The target was a DUF4089 domain-containing protein. Its site was a helical surface on which aliphatic side chains lay among glutamates and other polar residues, and the binder was an antibody Fv.

Target sequence: MPNSDLIPALLYKLNENQLALEAAIMEITIWVEQQGSSEVGGNIRGALEIITLNEEFINASLTELMPPE

Starting Fv: VH: QVQLVQSGAEVKKPGSSVKVSCKASGYNFINYYISWVRQAPGQGLEYLGYIATINGLTNYNEKFKGRVTITADKSTSTAYMELSSLRSEDTAVYYCARLVRRAYAGYSMDVWGQGTMVTVSS VL: DVVMTQSPLSLPVTLGQPASISCRSSQSVLSSGDENGLNWFQQRPGQSPRRLIYKASTRDSGVPDRFSGSGSGTDFTLKISRVEAEDVGVYYCMQGYHLGFTFGQGTKLEIK

Predicted starting complex, target first:
Amino acid sequence: MPNSDLIPALLYKLNENQLALEAAIMEITIWVEQQGSSEVGGNIRGALEIITLNEEFINASLTELMPPE
Amino acid sequence: QVQLVQSGAEVKKPGSSVKVSCKASGYNFINYYISWVRQAPGQGLEYLGYIATINGLTNYNEKFKGRVTITADKSTSTAYMELSSLRSEDTAVYYCARLVRRAYAGYSMDVWGQGTMVTVSS
Amino acid sequence: DVVMTQSPLSLPVTLGQPASISCRSSQSVLSSGDENGLNWFQQRPGQSPRRLIYKASTRDSGVPDRFSGSGSGTDFTLKISRVEAEDVGVYYCMQGYHLGFTFGQGTKLEIK
């Protein structure tokens, strides 16, 4: 794969890894809250907020690099 | 631009299964979950479950756990909901909706499909 | 499960007058970040639901500014400052903060 194609492909894979981890962590967070640990759950939600804040920029940037089909 | 297009109406007999499709377009499918909601005639909205389209992780309403199966195909940007052991009270319009996740506020449904009428007649 | 209770369930309104719909949750939907996991949807006759408000008070894109949401924790309100003919339909609140998302019973808005 040429280097010009490799960088967008790598960024797509890294974003996929992030989305998968975020989904898994959110499931654990909600489970923790259901067990009565609202402080721990709230801290995890706070730690995830940067991903929410960056999401629009990342999605727009990846669309520019590799438009969806 | 963002669109969810569902499969056509179905008429089913009690005890059978139905599988409804939901084709997403206008956005990157893995960036959002897909949820399913139904509405019996003249009734309110009832959440069925969701799927994390990135990895297939599902969450089901306990009322339907064991009868509902939600799947997604990333290569076709399509989600599916299968409801088994159908009963007459399962007669409803079934909607898919794009599920937006926010760390603090949780989940919301920002784009809805047109709905699929499923009629279960004895 | 978190129970969402709407009132009124039927809301006849004179055209051009304000309307107010209440939604109460059996559990708080206020996060540690001071955002509420409370949503409002509009369903016009024969149509799919449409999101109006998320995070209790944030209007969705394309929603007229006559719609506003307020409240926090367990008590929420949707207001329409001047009801128009196209506002006829059923309005639902929904909590998306706790798993097992739940909707209110719906409020049918009609022009009297």
């Amino acid at each position: 794969m040429p280097n010009s194609d490799l960088i967008p492909a790598l960024l797509y894979k890294l974003n996929e890894n992030q989305l998968a981890l975020e989904a898994a962590i959110m499931e654990i967070t909600i489970w923790v809250e259901q067990q009565g640990s609202s402080e721990v759950g709230g801290n995890i939600r706070g730690a995830l907020e940067i991903i929410t804040l960056n999401e629009e920029f990342i999605n727009a940037s990846l669309t520019e690099l590799m438009p969806p089909e | 631009q963002v669109q969810l297009v569902q499969s056509g109406a179905e008429v089913k007999k009690p005890g059978s299964s139905v599988k409804v499709s939901c084709k997403a377009s206008g956005y990157n499918f893995i960036n959002y979950y897909i949820s399913w909601v139904r509405q019996a005639p003249g009734q309110g909205l009832e959440y069925l479950g969701y799927i994390a389209t990135i990895n297939g992780l599902t969450n089901y309403n306990e009322k339907f756990k064991g009868r509902v199966t939600i799947t997604a195909d990333k290569s076709t940007s399509t989600a599916y909901m299968e409801l088994s052991s159908l009963r007459s009270e399962d007669t409803a319009v079934y909607y898919c909706a794009r599920l937006v996740r926010r760390a603090y506020a949780g989940y919301s449904m920002d784009v809805w499909g047109q709905g699929t009428m499923v009629t279960v007649s004895s | 499960d978190v129970v969402m209770t709407q009132s009124p369930l039927s809301l006849p309104v004179t055209l051009g007058q304000p309307a107010s719909i209440s939604c109460r949750s059996s559990q708080s939907v206020l996060s540690s970040g001071d955002e509420n996991g409370l949503n409002w949807f509009q369903q016009r006759p024969g149509q799919s639901p449409r999101r109006l408000i998320y995070k209790a008070s944030t209007r969705d894109s394309g929603v007229p500014d006559r719609f506003s949401g307020s409240g926090s924790g367990t008590d929420f309100t949707l207001k329409i400052s001047r009801v128009e003919a196209e506002d006829v339909g059923v309005y639902y609140c929904m909590q998306g903060y706790h798993l097992g998302f739940t909707f209110g019973q719906g409020t049918k808005l009609e022009i009297k």

Residues are numbered sequentially along each chain, not by an antibody scheme. Every structure and outcome here was computed, and none was measured. Each step was compared with the parent, meaning the best design up to that point.

## Step 1: Heavy 54

The first edit put valine in place of heavy Ile54, which lay against target Glu16, Leu19 and Ala20. Predicted affinity increased, and the variant became the parent. Valine kept these neighbours, while heavy Lys74 in the framework gained a salt bridge to target Glu16. The shorter side chain may have let the surfaces settle closer.

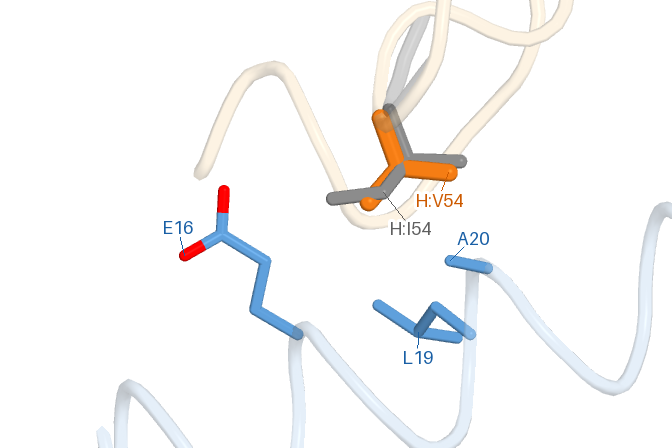
Valine (orange) in place of heavy Ile54 (gray), with target Glu16, Leu19 and Ala20 (blue). Here and below, any dashes link polar atoms that lie close in one sampled model; the description keeps to bonds found in a majority of the models.

## Step 2: Heavy 28 and 32, light 32 and 99

Tyrosine went in place of heavy Asn28, leucine in place of heavy Tyr32, tryptophan in place of light Ser32 and methionine in place of light Leu99. The old residues had, respectively, grazed target Tyr12, grazed Asn59, hydrogen-bonded to the Gly42 backbone and rested on Ile30.

The variant ranked far lower. Heavy Tyr28 reached target Tyr12, Leu62 and Pro68, and the tryptophan met Glu39 and Gly42, but serine's hydrogen bond vanished and heavy Leu32 found no lasting partner. No single edit could be blamed.

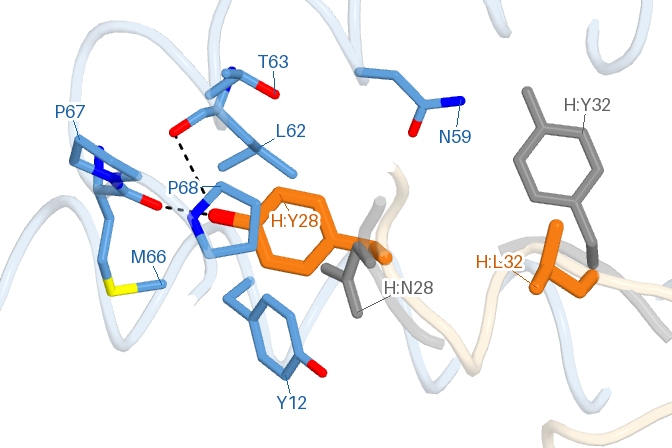
Tyrosine in place of heavy Asn28 and leucine in place of heavy Tyr32, with target Tyr12, Asn59, Leu62 and Pro68.

## Step 3: Heavy 31, 50, 104 and 106

The heavy chain received phenylalanine in place of both Asn31 and Gly106, tryptophan in place of Tyr50 and lysine in place of Tyr104. Asn31 had hydrogen-bonded to target Asn59 and Tyr50 to target Glu27. Tyr104 had covered target Arg45, Gly46 and Glu49, and Gly106 had brushed that arginine.

Predicted affinity fell. Lysine formed a salt bridge with target Glu49, but heavy 31 and 50 now offered only packing and Phe106 made no stable contact. The lost hydrogen bonds and aromatic cover perhaps outweighed the new ion pair.

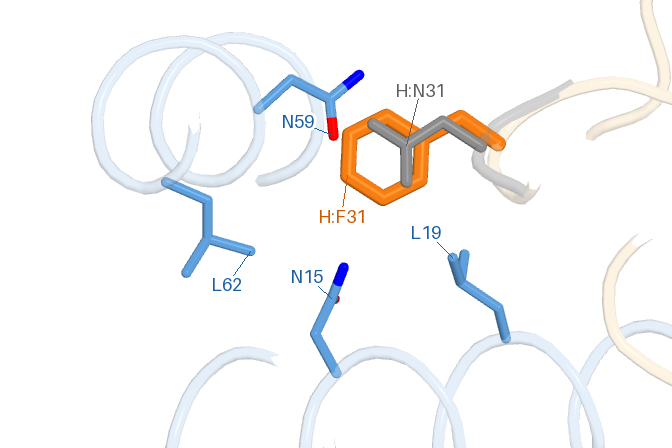
Phenylalanine in place of heavy Asn31, with target Leu19 and Asn59.

## Step 4: Heavy 102

Lysine was tried in place of heavy Arg102, which leaned on target Thr52. This was predicted to weaken binding. Lysine only skimmed target Arg45 and Thr52, and light Ser32 let go of target Gly42. Positive charge alone apparently did not substitute for the packing.

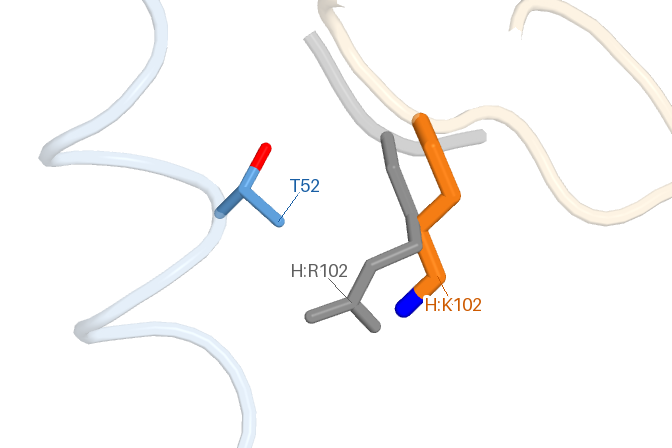
Lysine in place of heavy Arg102, with target Thr52.

## Step 5: Heavy 52

Glycine in place of heavy Ala52 removed a methyl group that just reached target Ala23. Predicted affinity decreased. Glycine held no contact, and heavy Asn31 and light Ser32 also lost interactions, possibly because the loop had become more flexible.

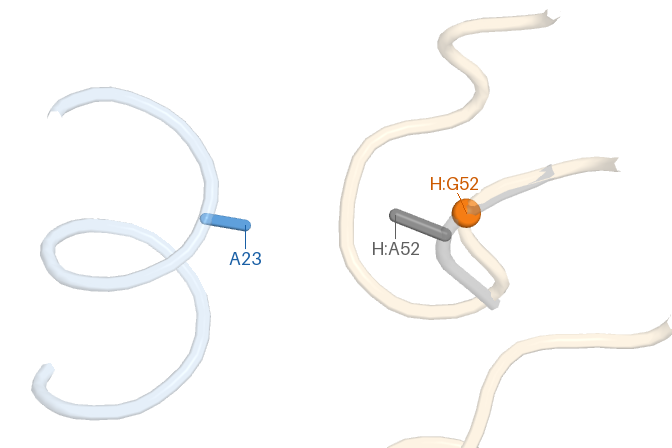
Glycine in place of heavy Ala52, with target Ala23.

## Step 6: Heavy 101

Histidine went in place of heavy Arg101, which lay along target Glu22 and Met26 and formed a salt bridge with the glutamate. The design ranked lower. Histidine retained only Met26, and heavy Ala103 lost its backbone hydrogen bond to target Thr52. The short, rigid side chain probably could not span both partners.

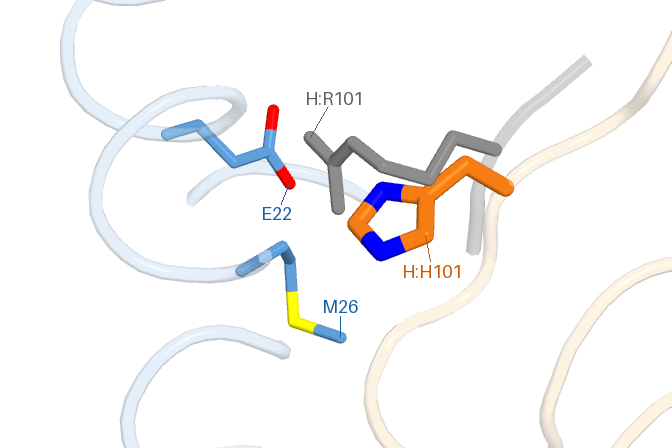
Histidine in place of heavy Arg101, with target Glu22 and Met26.

## Step 7: Heavy 30

This step put leucine in place of heavy Ile30, a neighbour of target Glu16 and Leu19. Predicted affinity was essentially unchanged, and the parent stayed. Leucine touched only Glu16, and the heavy Lys74 salt bridge disappeared; the contacts did not explain why these losses cost so little.

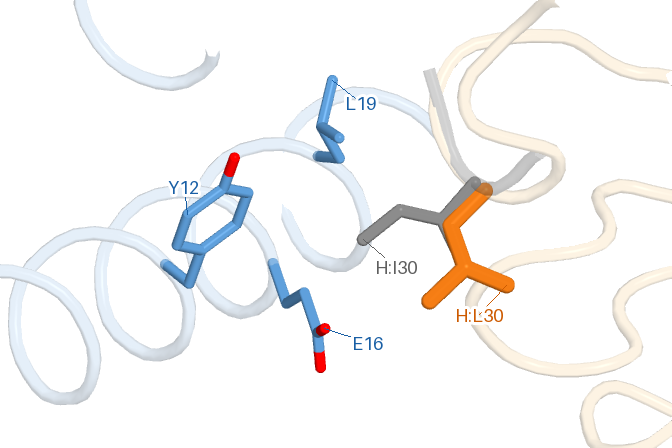
Leucine in place of heavy Ile30, with target Tyr12, Glu16 and Leu19.

## Step 8: Heavy 59

Aspartate was set in place of heavy Asn59, which lightly touched target Glu27. Predicted affinity was lower. Aspartate made no persistent contact, and heavy Arg102 slipped off target Thr52. Repulsion between the new carboxylate and Glu27 was a plausible cause.

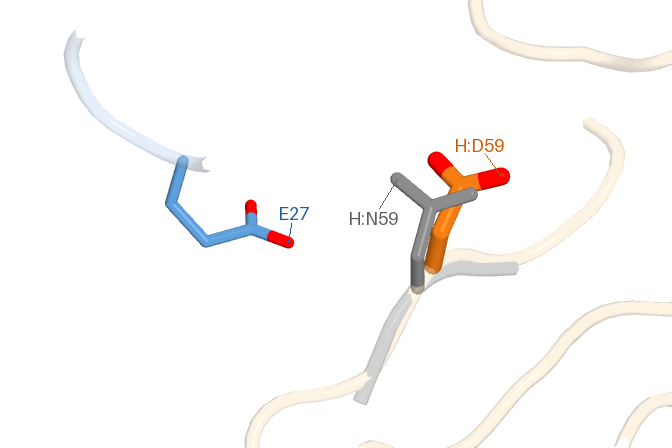
Aspartate in place of heavy Asn59, with target Glu27.

## Step 9: Light 99

Threonine was tried in place of light Leu99, which rested on target Ile30. The variant ranked higher and became the parent. Threonine kept that contact and added target Gln34. Elsewhere, heavy Tyr50 and Asn59 engaged target Glu27 more closely, and heavy Arg101 paired with target Glu55. A small polar side chain seemed to suit this border between hydrocarbon and amide.

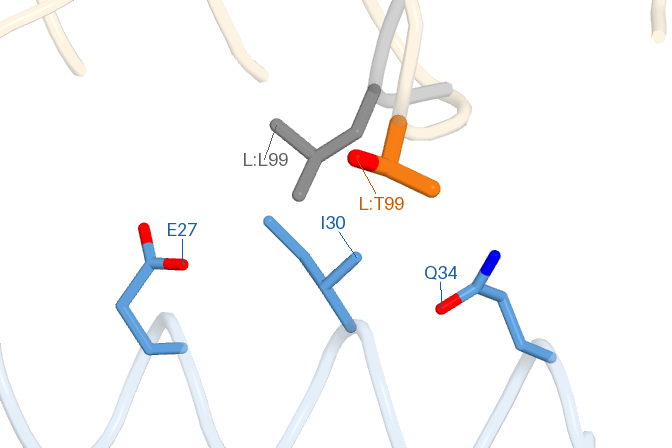
Threonine in place of light Leu99, with target Glu27, Ile30 and Gln34.

## Step 10: Heavy 57

Isoleucine went in place of heavy Leu57, which lay against target Glu27. The design ranked about level, so leucine remained. Isoleucine additionally reached target Ala23 and Ala24, a gain perhaps offset by hydrogen bonds lost elsewhere, to target Glu27 and Arg45.

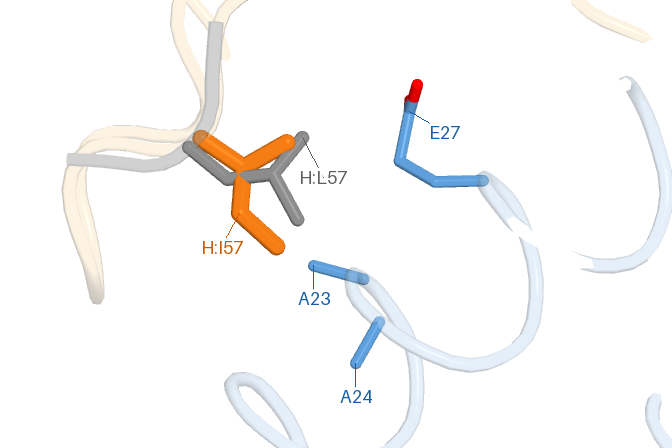
Isoleucine in place of heavy Leu57, with target Ala23, Ala24 and Glu27.

## Step 11: Heavy 55, 101 and 107, light 100

This step combined alanine in place of heavy Asn55, methionine in place of heavy Arg101, phenylalanine in place of heavy Tyr107 and proline in place of light Gly100. On the target, the asparagine had hydrogen-bonded to the Ala20 backbone, the arginine had touched Met26 and paired with Glu22 and Glu55, and the tyrosine had covered Met26 and Ile30. The glycine had no regular partner.

Predicted affinity rose, and all four edits were carried forward. Alanine still met target Ala20, methionine spanned Glu22 and Met26 without salt bridges, and phenylalanine kept the tyrosine's partners. Burying fewer polar groups may have reduced the cost of shedding water, and proline, still out of contact, may have stiffened its loop. Their separate contributions were unresolved.

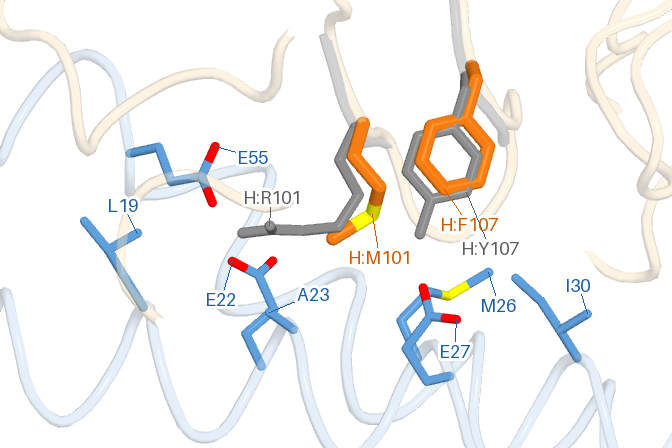
Methionine in place of heavy Arg101 and phenylalanine in place of heavy Tyr107, with target Glu22, Met26, Ile30 and Glu55.

## Step 12: Heavy 104

Phenylalanine was set in place of heavy Tyr104, which covered target Arg45, Gly46 and Glu49 and made a backbone hydrogen bond to the last. Predicted affinity held steady, and tyrosine was retained. All these contacts survived, suggesting that the hydroxyl contributed little.

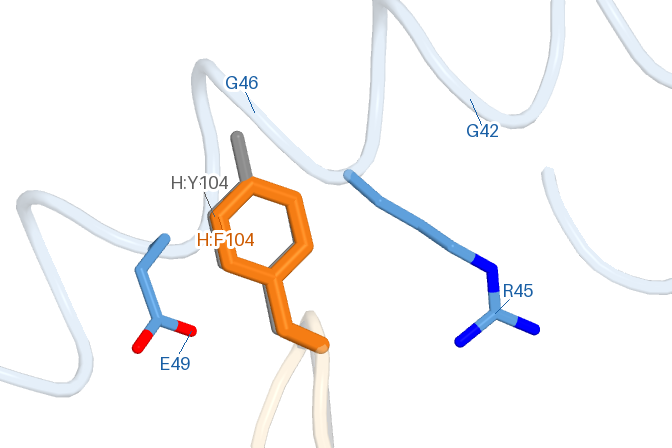
Phenylalanine in place of heavy Tyr104, with target Arg45, Gly46 and Glu49.

## Step 13: Heavy 30, 54 and 103, light 99

Leucine went in place of heavy Ile30, threonine in place of heavy Val54, tyrosine in place of heavy Ala103 and isoleucine in place of light Thr99. The first two positions had shared target Leu19. Ala103 had nestled against target Arg45, Leu48 and Glu49, held by backbone hydrogen bonds, and Thr99 had hydrogen-bonded to target Gln34.

Predicted affinity fell steeply. Tyrosine reached target Glu22 and Met26, but the backbone bonds from heavy 103 and 104 to target Glu49 were gone, as were the bonds to Gln34. The bulky ring may have displaced the loop, although its effect was not isolated.

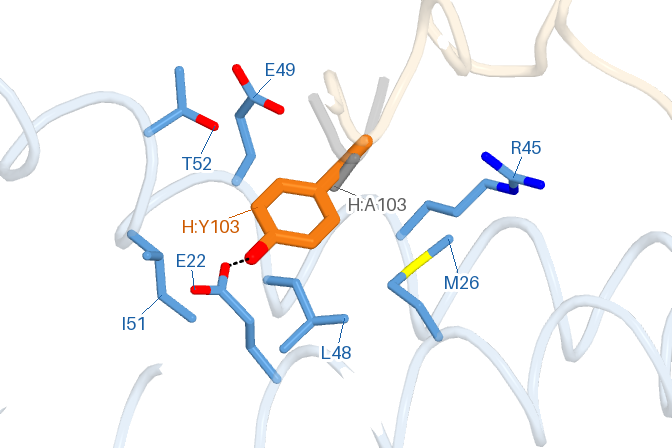
Tyrosine in place of heavy Ala103, with target Glu22, Met26, Arg45, Leu48 and Glu49.

## Step 14: Heavy 102

Threonine was tried in place of heavy Arg102, still resting on target Thr52. The ranking hardly moved, and the parent stood. Threonine preserved that contact, though heavy Tyr104 lost its backbone bond to target Glu49. Together with the lysine result in an earlier parent, this suggested that packing mattered more here than charge.

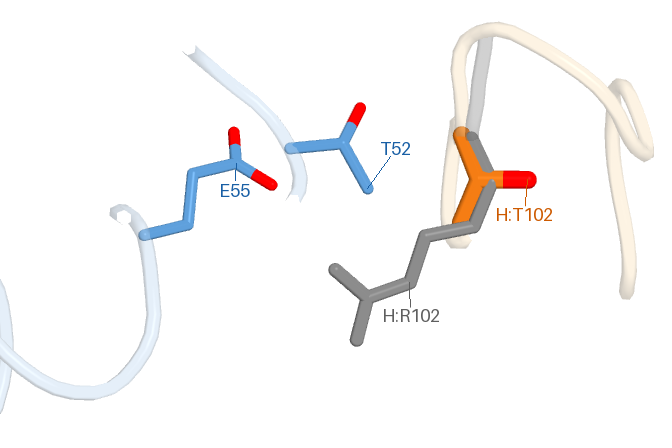
Threonine in place of heavy Arg102, with target Thr52 and Glu55.

## Step 15: Heavy 50, 57, 104 and 107

The heavy chain took arginine in place of Tyr50, aspartate in place of Tyr104 and tyrosine in place of both Leu57 and Phe107. Tyr50 and Leu57 had shared target Glu27, Tyr104 had covered target Arg45, Gly46 and Glu49, and Phe107 had bridged target Met26 and Ile30.

These edits were predicted to weaken binding greatly. Arginine paired with target Glu27, but aspartate gave up the ring's packing and put a negative charge beside target Glu49, while heavy Tyr107 lost target Met26. Repulsion and reduced packing probably both contributed.

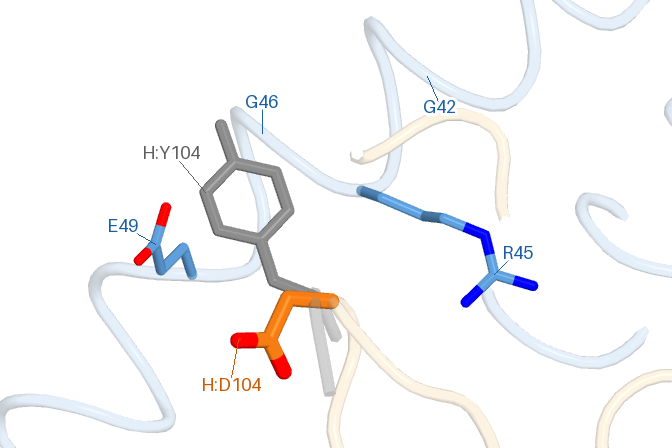
Aspartate in place of heavy Tyr104, with target Arg45, Gly46 and Glu49.

## Step 16: Heavy 30, 54, 100 and 107

The edits, all heavy, were leucine in place of Ile30, isoleucine in place of Val54, aspartate in place of Val100 and tyrosine in place of Phe107. The first two positions had flanked target Leu19, Val100 had no stable contact, and Phe107 had covered target Met26 and Ile30.

Predicted affinity was much lower. Despite new bonds to target Glu55, the tyrosine missed Met26, and heavy Tyr50, Ala55 and Leu57 each lost packing. Aspartate stayed clear of the target, but a charge at the base of CDR-H3 may have disturbed the loop, a possibility not tested alone.

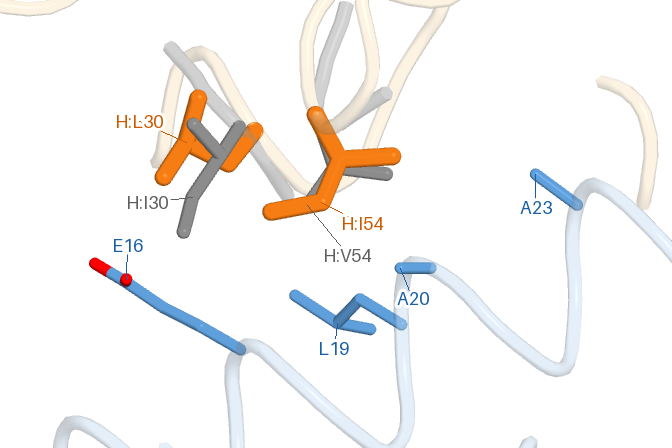
Isoleucine in place of heavy Val54 and leucine in place of heavy Ile30, with target Glu16, Leu19 and Ala20.

## The resulting design

The best design came from step 11 and ranked far higher than the start, with a confidently predicted interface. It carried heavy Val54, Ala55, Met101 and Phe107, and light Thr99 and Pro100.

Final Fv: VH: QVQLVQSGAEVKKPGSSVKVSCKASGYNFINYYISWVRQAPGQGLEYLGYIATVAGLTNYNEKFKGRVTITADKSTSTAYMELSSLRSEDTAVYYCARLVMRAYAGFSMDVWGQGTMVTVSS VL: DVVMTQSPLSLPVTLGQPASISCRSSQSVLSSGDENGLNWFQQRPGQSPRRLIYKASTRDSGVPDRFSGSGSGTDFTLKISRVEAEDVGVYYCMQGYHTPFTFGQGTKLEIK

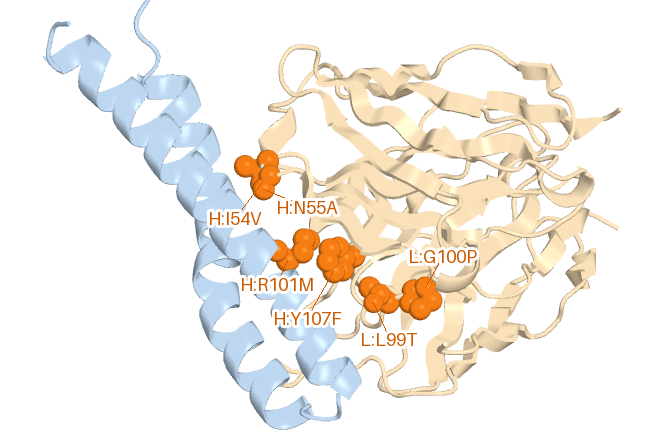
The final complex, with the target pale blue, the binder pale orange and side chains differing from the start as orange spheres.

The predictions favored an interface centred on heavy CDR-H3. There, small Ala103 and an aromatic ring at 104, either tyrosine or phenylalanine, fitted the target stretch from Arg45 to Glu49. Heavy 101 suited a long, flexible side chain spanning target Glu22 and Met26, heavy Phe107 covered target Met26 and Ile30, and either arginine or threonine at heavy 102 served against target Thr52.

Around this core, the predictions favored compact residues: alanine at heavy 52, valine at heavy 54 against target Leu19 and Ala20, and threonine at light 99 beside target Ile30 and Gln34. The best design also kept hydrogen bonds from heavy Asn31, heavy Tyr50 and light Ser32, while heavy 30 and 57 tolerated either leucine or isoleucine.

Single edits argued against glycine at heavy 52, aspartate at 59, histidine at 101 and lysine at 102. Combined edits argued, less certainly, against bulk at heavy 103 and charge at heavy 100 or 104. Even on this glutamate-rich surface, an added salt bridge did not ensure higher predicted affinity when close packing was lost.